Student: The target is transcription elongation factor GreB from Desulfallaceae, possibly just one domain of it: MQERVELTKQTYENLIAGLVQVEEVKEDLLKDFFPDEIKERNKMMQTIENYISCVSQLAQNIKISETADNKLPMVLIGSEVDLEDLDYNETTKLRIMLPGEDMDIDDASCLSPIGTSLLLKKVGEEIAVQTPGGVCRYRVNAISLPYY

The starting design is a 72-residue minibinder: MLSLREKIKLIGEEVFKEIFGFPVTPGIEEIFLEIVDEVLEEVKREGITDEDEIIELLTRRFLYEMNKRKRR

The predicted pose of the binder on its target:
């Protein structure tokens, strides 16, 4: 047992609200994103269900403290992730989110290859992402969760 | 009959969605079309005819733009 996760009450409530949102929208979201690709839809549903299970388990072990630093041990939907591009030795910051109307080019859907690959990753972990133009490799350097 | 630019634009729309997991939005359209035009000029200059090479060029330019946005 390394470090116990400590969050303020507000950050904990925001985490729970986000988890509830994912649970509420997952079926409609995946039908919209994979309307005719039933096998891919089901595979992504398994990924989302695993995400929900892991985050729910994390939430059960959170200590609520008014002096908490609100650090999270893994990438969640809503996180900003500092990435090192291992092919070009550059850094970038990418926001992982549910698909929406106000997304920009520095956002990634949690349903995209890069977004899906980042979910639940810890600082120091590396990912290889299949893109149409080839494999891209990244390392997670930092994880932040904006306050709401 | 689709022009070369329109073919590259259609390919780019699919590539963008596959990389980022959402379609090109109105807020992105200007930079998206600039990238399409840059790829078009490179395709003409280098005599590129292979669709896979066009996909690779588009992918690299989209990722470069993503990286540039976070260099603040």
């Amino acid at each position: 047992m390394q470090e116990r996760v400590e969050l303020t009450k507000q950050t904990y409530e925001n985490l729970i609200a986000g988890l509830v949102q994912v649970e509420e929208v997952k079926e409609d979201l995946l039908k919209d994103f994979f309307p005719d690709e039933i096998k891919e839809r089901n595979k992504m549903m398994q990924t989302i269900e695993n995400y929900i299970s892991c985050v729910s388990q994390l939430a059960q072990n959170i200590k609520i403290s008014e002096t908490a630093d609100n650090k999270l041990p893994m990438v969640l939907i809503g996180s900003e992730v500092d990435l090192e591009d291992l092919d070009y030795n550059e850094t970038t910051k990418l926001r992982i989110m549910l698909p929406g109307e106000d997304m920009d080019i520095d956002d990634a859907s949690c349903l995209s290859p890069i977004g899906t690959s980042l979910l639940l990753k810890k600082v120091g972990e590396e990912i290889a992402v299949q893109t149409p133009g080839g494999v891209c490799r990244y390392r997670v350097n930092a994880i932040s969760l904006p306050y709401y | 009959m689709l022009s070369l630019r329109e073919k590259i634009k259609l390919i780019g729309e699919e590539v963008f969605k596959e990389i980022f997991g959402f379609p090109v939005t109105p807020g992105i359209e200007e930079i998206f079309l600039e990238i399409v035009d840059e790829v078009l000029e490179e395709v003409k200059r280098e005599g590129i005819t292979d669709e896979d090479e066009i996909i690779e060029l588009l992918t690299r330019r989209f990722l470069y733009e993503m990286n540039k946005r976070k260099r603040r």

How does it sit?

Tutor: Its first helix lies against the target's Pro132 and Ile105, with binder Phe20 making a backbone hydrogen bond to target Ser109. Its third helix and tail run from the target's Gly133 past Thr92 to the acidic loop bearing Asp104 and Asp106. All structures and binding effects here are computed, and only experiments could confirm them.

Student: Would the E56Q mutant be predicted to bind less well than the start?

Tutor: No, about as well. In the third helix, Glu56 only grazes target Gly133, while neutral Gln packs against it. Binder Arg71 also gains a hydrogen bond to the backbone of target Asp106, but the start remains the working design.

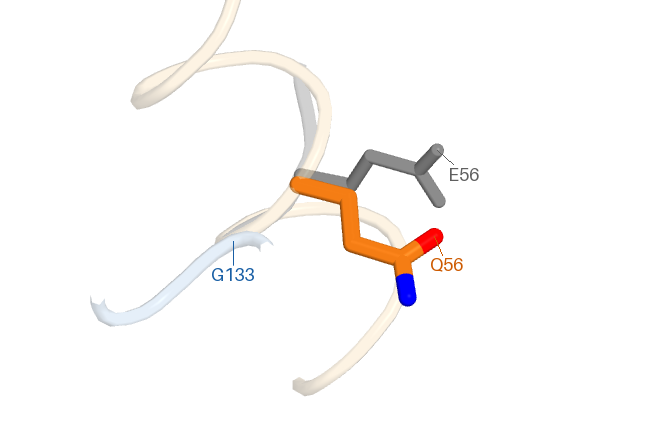
E56Q near target Gly133, with the old side chain gray, the new one orange and target residues blue. In every panel, a dashed line is a polar contact in that particular model; the text follows the consensus of the predictions, so the two can differ.

Student: What's the predicted verdict on F62Q?

Tutor: Favorable: much stronger binding, so this becomes the working design. Phe62, in the third helix, brushes target Ile105, and Gln makes no lasting contact. However, the pose shifts. Binder Phe16, Phe20 and Glu65 leave Ile105, Ile28 meets it, and Phe20 settles onto the target's Leu94 and Ala108. The gain probably comes from this reseating.

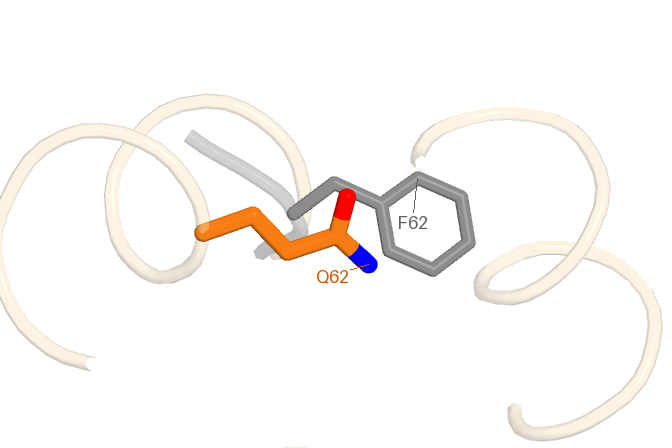
F62Q, with no target residue close enough to draw.

Student: What's the modelled effect of Y64I with M66W?

Tutor: Strongly negative, with no reliable pose. Both sit in the third helix. Tyr64 normally hydrogen-bonds to the target's Asp85 and Tyr138 and packs against them, Glu90 and Thr92, while Met66 rests on target Ile105. Ile lacks the hydroxyl and Trp may crowd the interface, but the blame can't be divided.

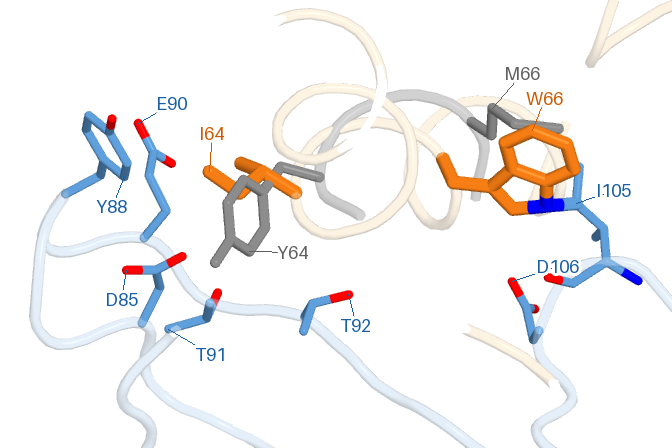
Y64I and M66W among target Asp85, Glu90, Thr92 and Ile105.

Student: Could Y64F boost the predicted affinity?

Tutor: No, it likely reduces it sharply. Phe keeps the ring but loses both hydrogen bonds and packs only on target Glu90. Binder Asn67 gains contact with target Asp106, evidently too little compensation. The hydroxyl seems to anchor the ring.

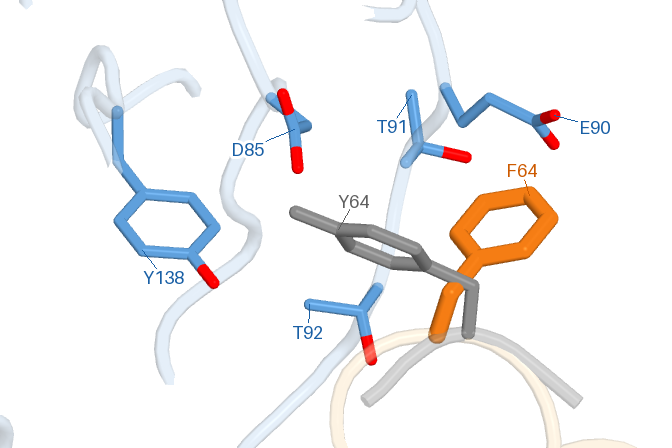
Y64F beside target Asp85, Glu90, Thr92 and Tyr138.

Student: Does F22I push the computed affinity up or down?

Tutor: Far down. From the loop after the first helix, Phe22 covers the target's Met103 and Asp107, whereas Ile reaches only Met103. A broad ring appears to span this surface better than a short, branched chain.

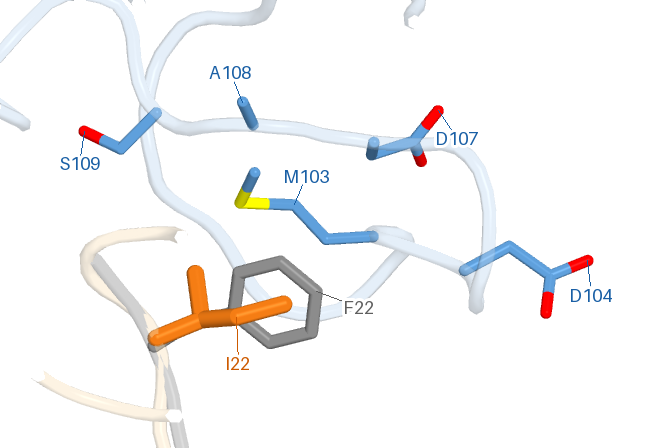
F22I near target Met103 and Asp107.

Student: If the working design acquires F20H and R60L, which way would predicted binding move?

Tutor: Downward. His20 keeps the backbone bond to target Ser109 and adds a hydrogen bond to the backbone of Asp107, but gives up the packing on Leu94 and Ala108. Leu60, in the third helix, touches target Tyr88 as Arg did, without the charge. Either substitution could be responsible.

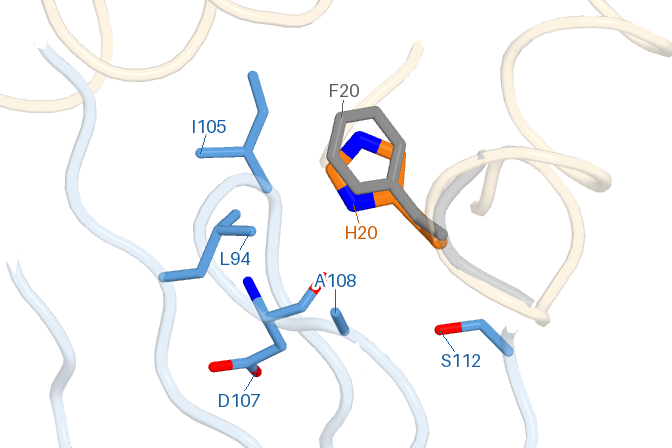
F20H near target Leu94, Asp107 and Ala108.

Student: With Gln62 in place, would E56Q be expected to weaken binding?

Tutor: No, it is expected to bind better, and it joins the working design. Glu56 skims the target's Tyr88 and Gly133, while Gln packs against Gly133. Shedding a negative charge may suit this acidic target. The same substitution made no difference earlier, so its value seems to depend on the pose.

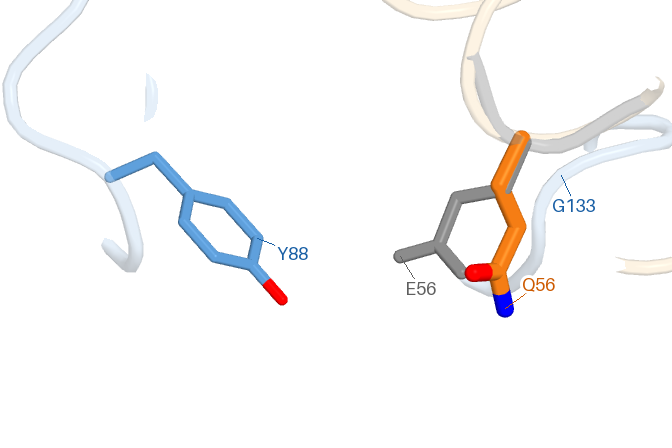
E56Q beside target Tyr88 and Gly133.

Student: What's the computed verdict on I55Y with M66I?

Tutor: Unfavorable: far weaker binding, and the pose becomes uncertain. Ile55, early in the third helix, normally sits on target Pro132, and Met66 on target Ile105. Tyr may be too bulky, or branched Ile a poor replacement for flexible Met, but this mutant can't tell us which.

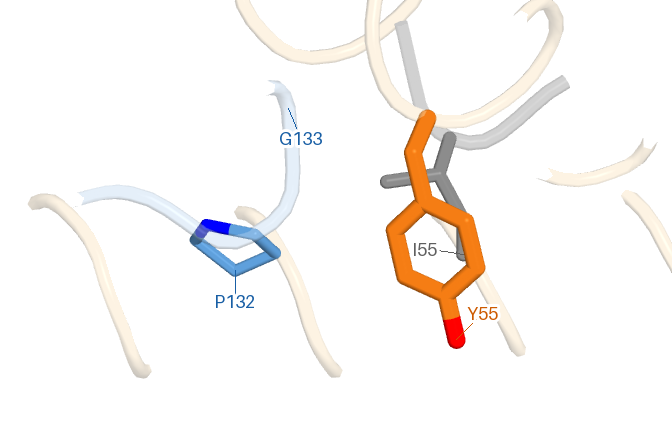
I55Y near target Pro132 and Gly133.

Student: And the predicted effect of R60A?

Tutor: Very negative, with no dependable pose. Arg60 lies against target Tyr88, near the acidic Asp85 and Glu90. Ala removes both reach and positive charge, and either could matter.

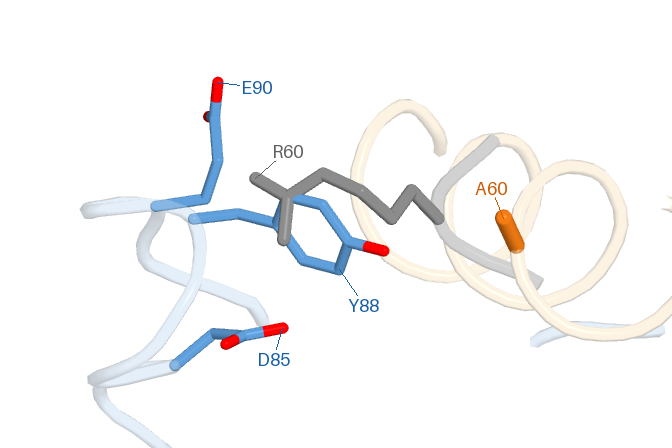
R60A near target Asp85, Tyr88 and Glu90.

Student: Could G21A strengthen binding in the model?

Tutor: No, it likely weakens it greatly, and no convincing pose emerges. Gly21, in the loop between binder Phe20 and Phe22, only just touches the target's Phe33, Ser109 and Ser112. Perhaps a methyl group has no room, or the turn needs backbone angles that favor glycine.

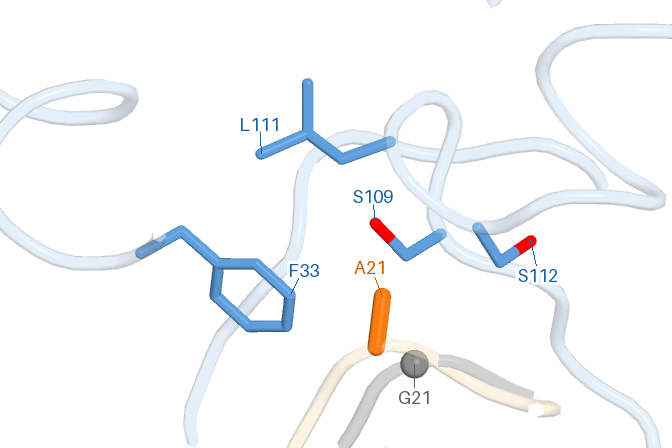
G21A near target Phe33, Ser109 and Ser112.

Student: Now that Gln56 is present, does Y64F send predicted affinity up or down?

Tutor: Steeply down. This time Phe stays against the target's Asp85, Glu90 and Thr92, but the hydrogen bonds and Tyr138 contact vanish, and binder Phe20 slips off target Ala108. With much of the ring's packing preserved, the case for the hydroxyl grows.

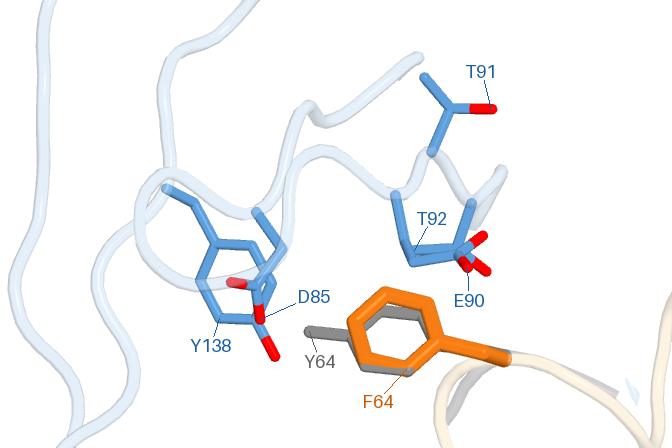
Y64F among target Asp85, Glu90, Thr92 and Tyr138.

Student: Suppose the working design acquires Y64T. Where would modelled binding go?

Tutor: Far downward. Thr has a hydroxyl, but scarcely reaches target Asp85 and loses Tyr's other contacts. The hydroxyl apparently needs a long ring to deliver it.

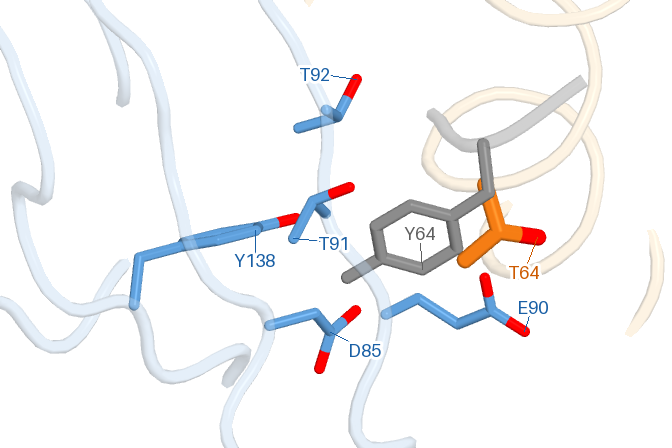
Y64T near target Asp85, Glu90, Thr92 and Tyr138.

Student: Would I55H be predicted to bind less well?

Tutor: Yes, less well. His packs on target Pro132 just as Ile does, so the contacts alone don't explain it. Proline's nonpolar ring may prefer an aliphatic partner.

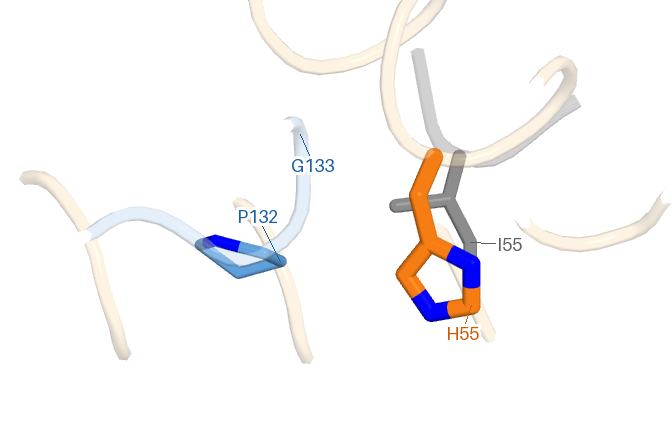
I55H beside target Pro132 and Gly133.

Student: What verdict do the predictions give R60K?

Tutor: Unfavorable: much weaker binding, without a trustworthy pose. Lys keeps the charge, so charge alone is insufficient. Arg's extra reach and flat guanidinium group may fit better against target Tyr88.

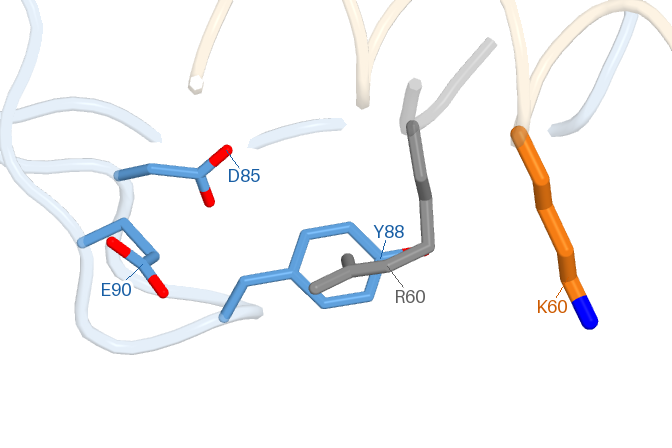
R60K near target Asp85, Tyr88 and Glu90.

Student: What's the computed effect of I31V?

Tutor: Neutral. In the second helix, Ile and the smaller Val both pack on target Ile105. Binder Arg60 gains a hydrogen bond to target Tyr88, with no clear benefit, and the working design keeps Ile31.

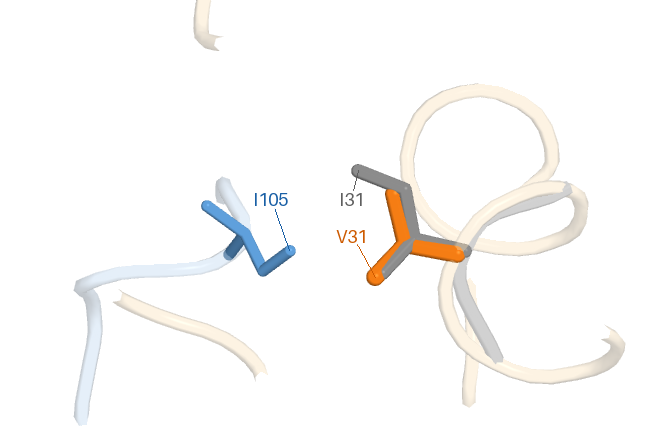
I31V beside target Ile105.

Student: Could F22T with R60K raise the expected affinity?

Tutor: No, it likely falls a long way, and the pose is unresolved. Thr removes the ring that covers the target's Met103 and Asp107, while Lys replaces the Arg on Tyr88. R60K alone already unsettles the pose, so Thr's share is unknown.

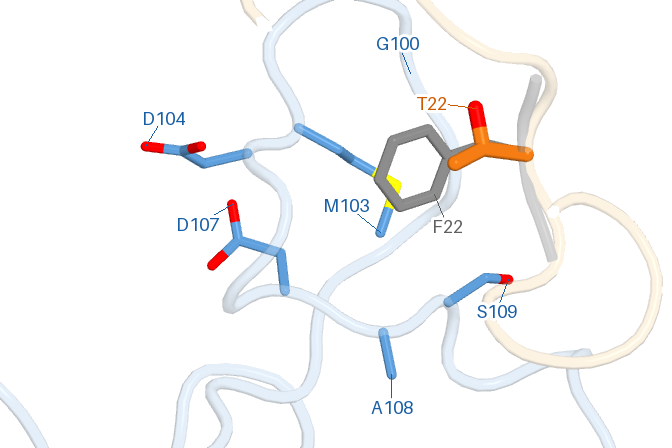
F22T near target Met103 and Asp107.

Student: Does F20L move predicted affinity up or down?

Tutor: Down, heavily. Leu keeps the backbone bond to target Ser109 but leaves Leu94 and Ala108 for Ile105. The third helix's contacts change too: binder Met66 meets target Leu94 and Asn67 meets Thr92, while Leu63 loses its backbone hydrogen bond to Thr92 and Tyr64 loses target Asp85. Phe's ring may hold the whole binder in register.

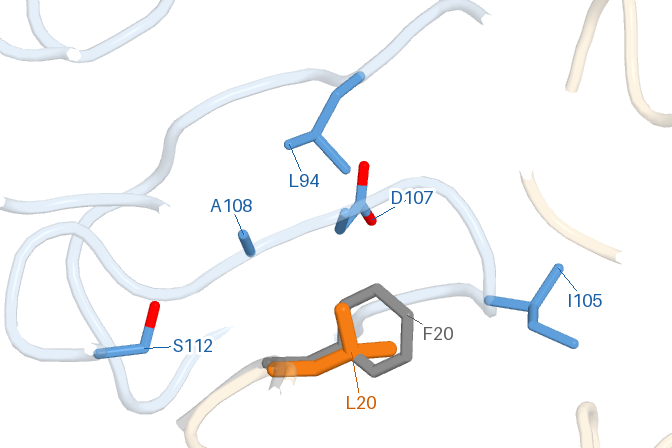
F20L near target Leu94, Ile105 and Ala108.

Student: If the working design takes Q56E and K70S, which way would computed binding move?

Tutor: Probably nowhere, and neither is kept. Glu56 returns to grazing target Gly133. In the tail, Lys70 forms salt bridges with the target's Asp104 and Asp106 and packs on Ile105, whereas Ser only hydrogen-bonds to Asp106. The contacts don't explain the level result, though they suggest those bridges are dispensable.

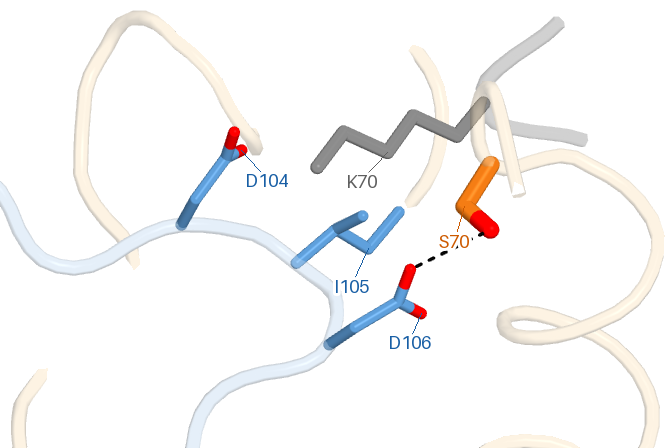
K70S near target Asp104, Ile105 and Asp106.

Student: Would M1S with G27K be predicted to bind less well?

Tutor: No, better, and both are carried forward. Neither Met nor Ser at the binder's N-terminus holds any steady contact, nor does Gly27 in the second helix. Lys27 packs against target Asp104 and forms a salt bridge with it, and binder Lys70 also gains packing there. That charge pairing is the plausible cause, though the substitutions aren't tested separately.

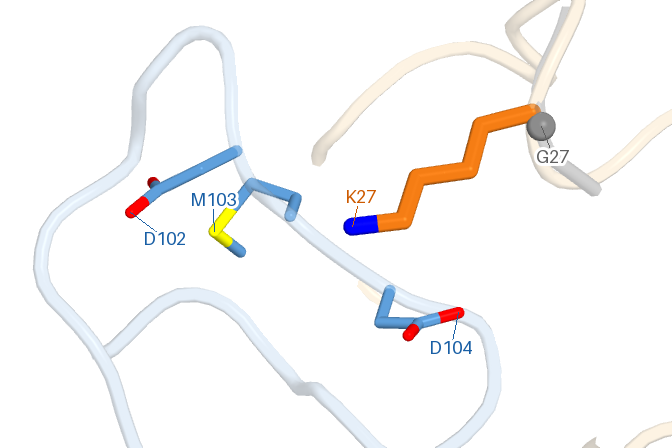
G27K near target Asp102, Met103 and Asp104.

Student: Which design is best overall?

Tutor: That mutant, carrying M1S, G27K, E56Q and F62Q. It has a confidently modelled interface and is predicted to bind far better than the start: SLSLREKIKLIGEEVFKEIFGFPVTPKIEEIFLEIVDEVLEEVKREGITDEDEIIQLLTRRQLYEMNKRKRR

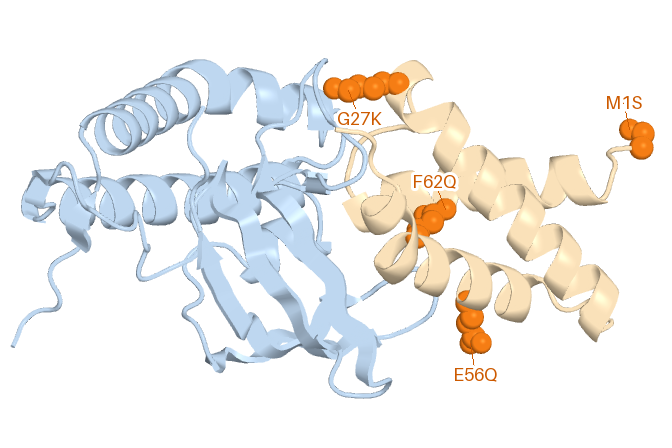
The final complex, with the target pale blue, the binder pale orange and side chains that differ from the start as orange spheres.

Student: So what does this target want from a binder?

Tutor: The predictions favor aromatic rings on either side of a glycine: binder Phe20 on the target's Leu94 and Ala108, then Gly21, then Phe22 across the target's Met103 and Asp107. On the third helix, they favor Tyr64 hydrogen-bonding to the target's Asp85 and Tyr138, Arg60 against target Tyr88 with a salt bridge to Glu90 in the final model, and aliphatic Ile55 on target Pro132. They also prefer Gln at binder positions 62 and 56, and probably Lys27 facing target Asp104. Binder positions 31 and 70 look more forgiving.

They argue against enlarging Gly21, making Phe20 or Phe22 aliphatic, putting His at 55, or taking away Tyr64's hydroxyl or ring. Even Lys for Arg60 fares badly in the models, so at these anchors a similar side chain is not enough.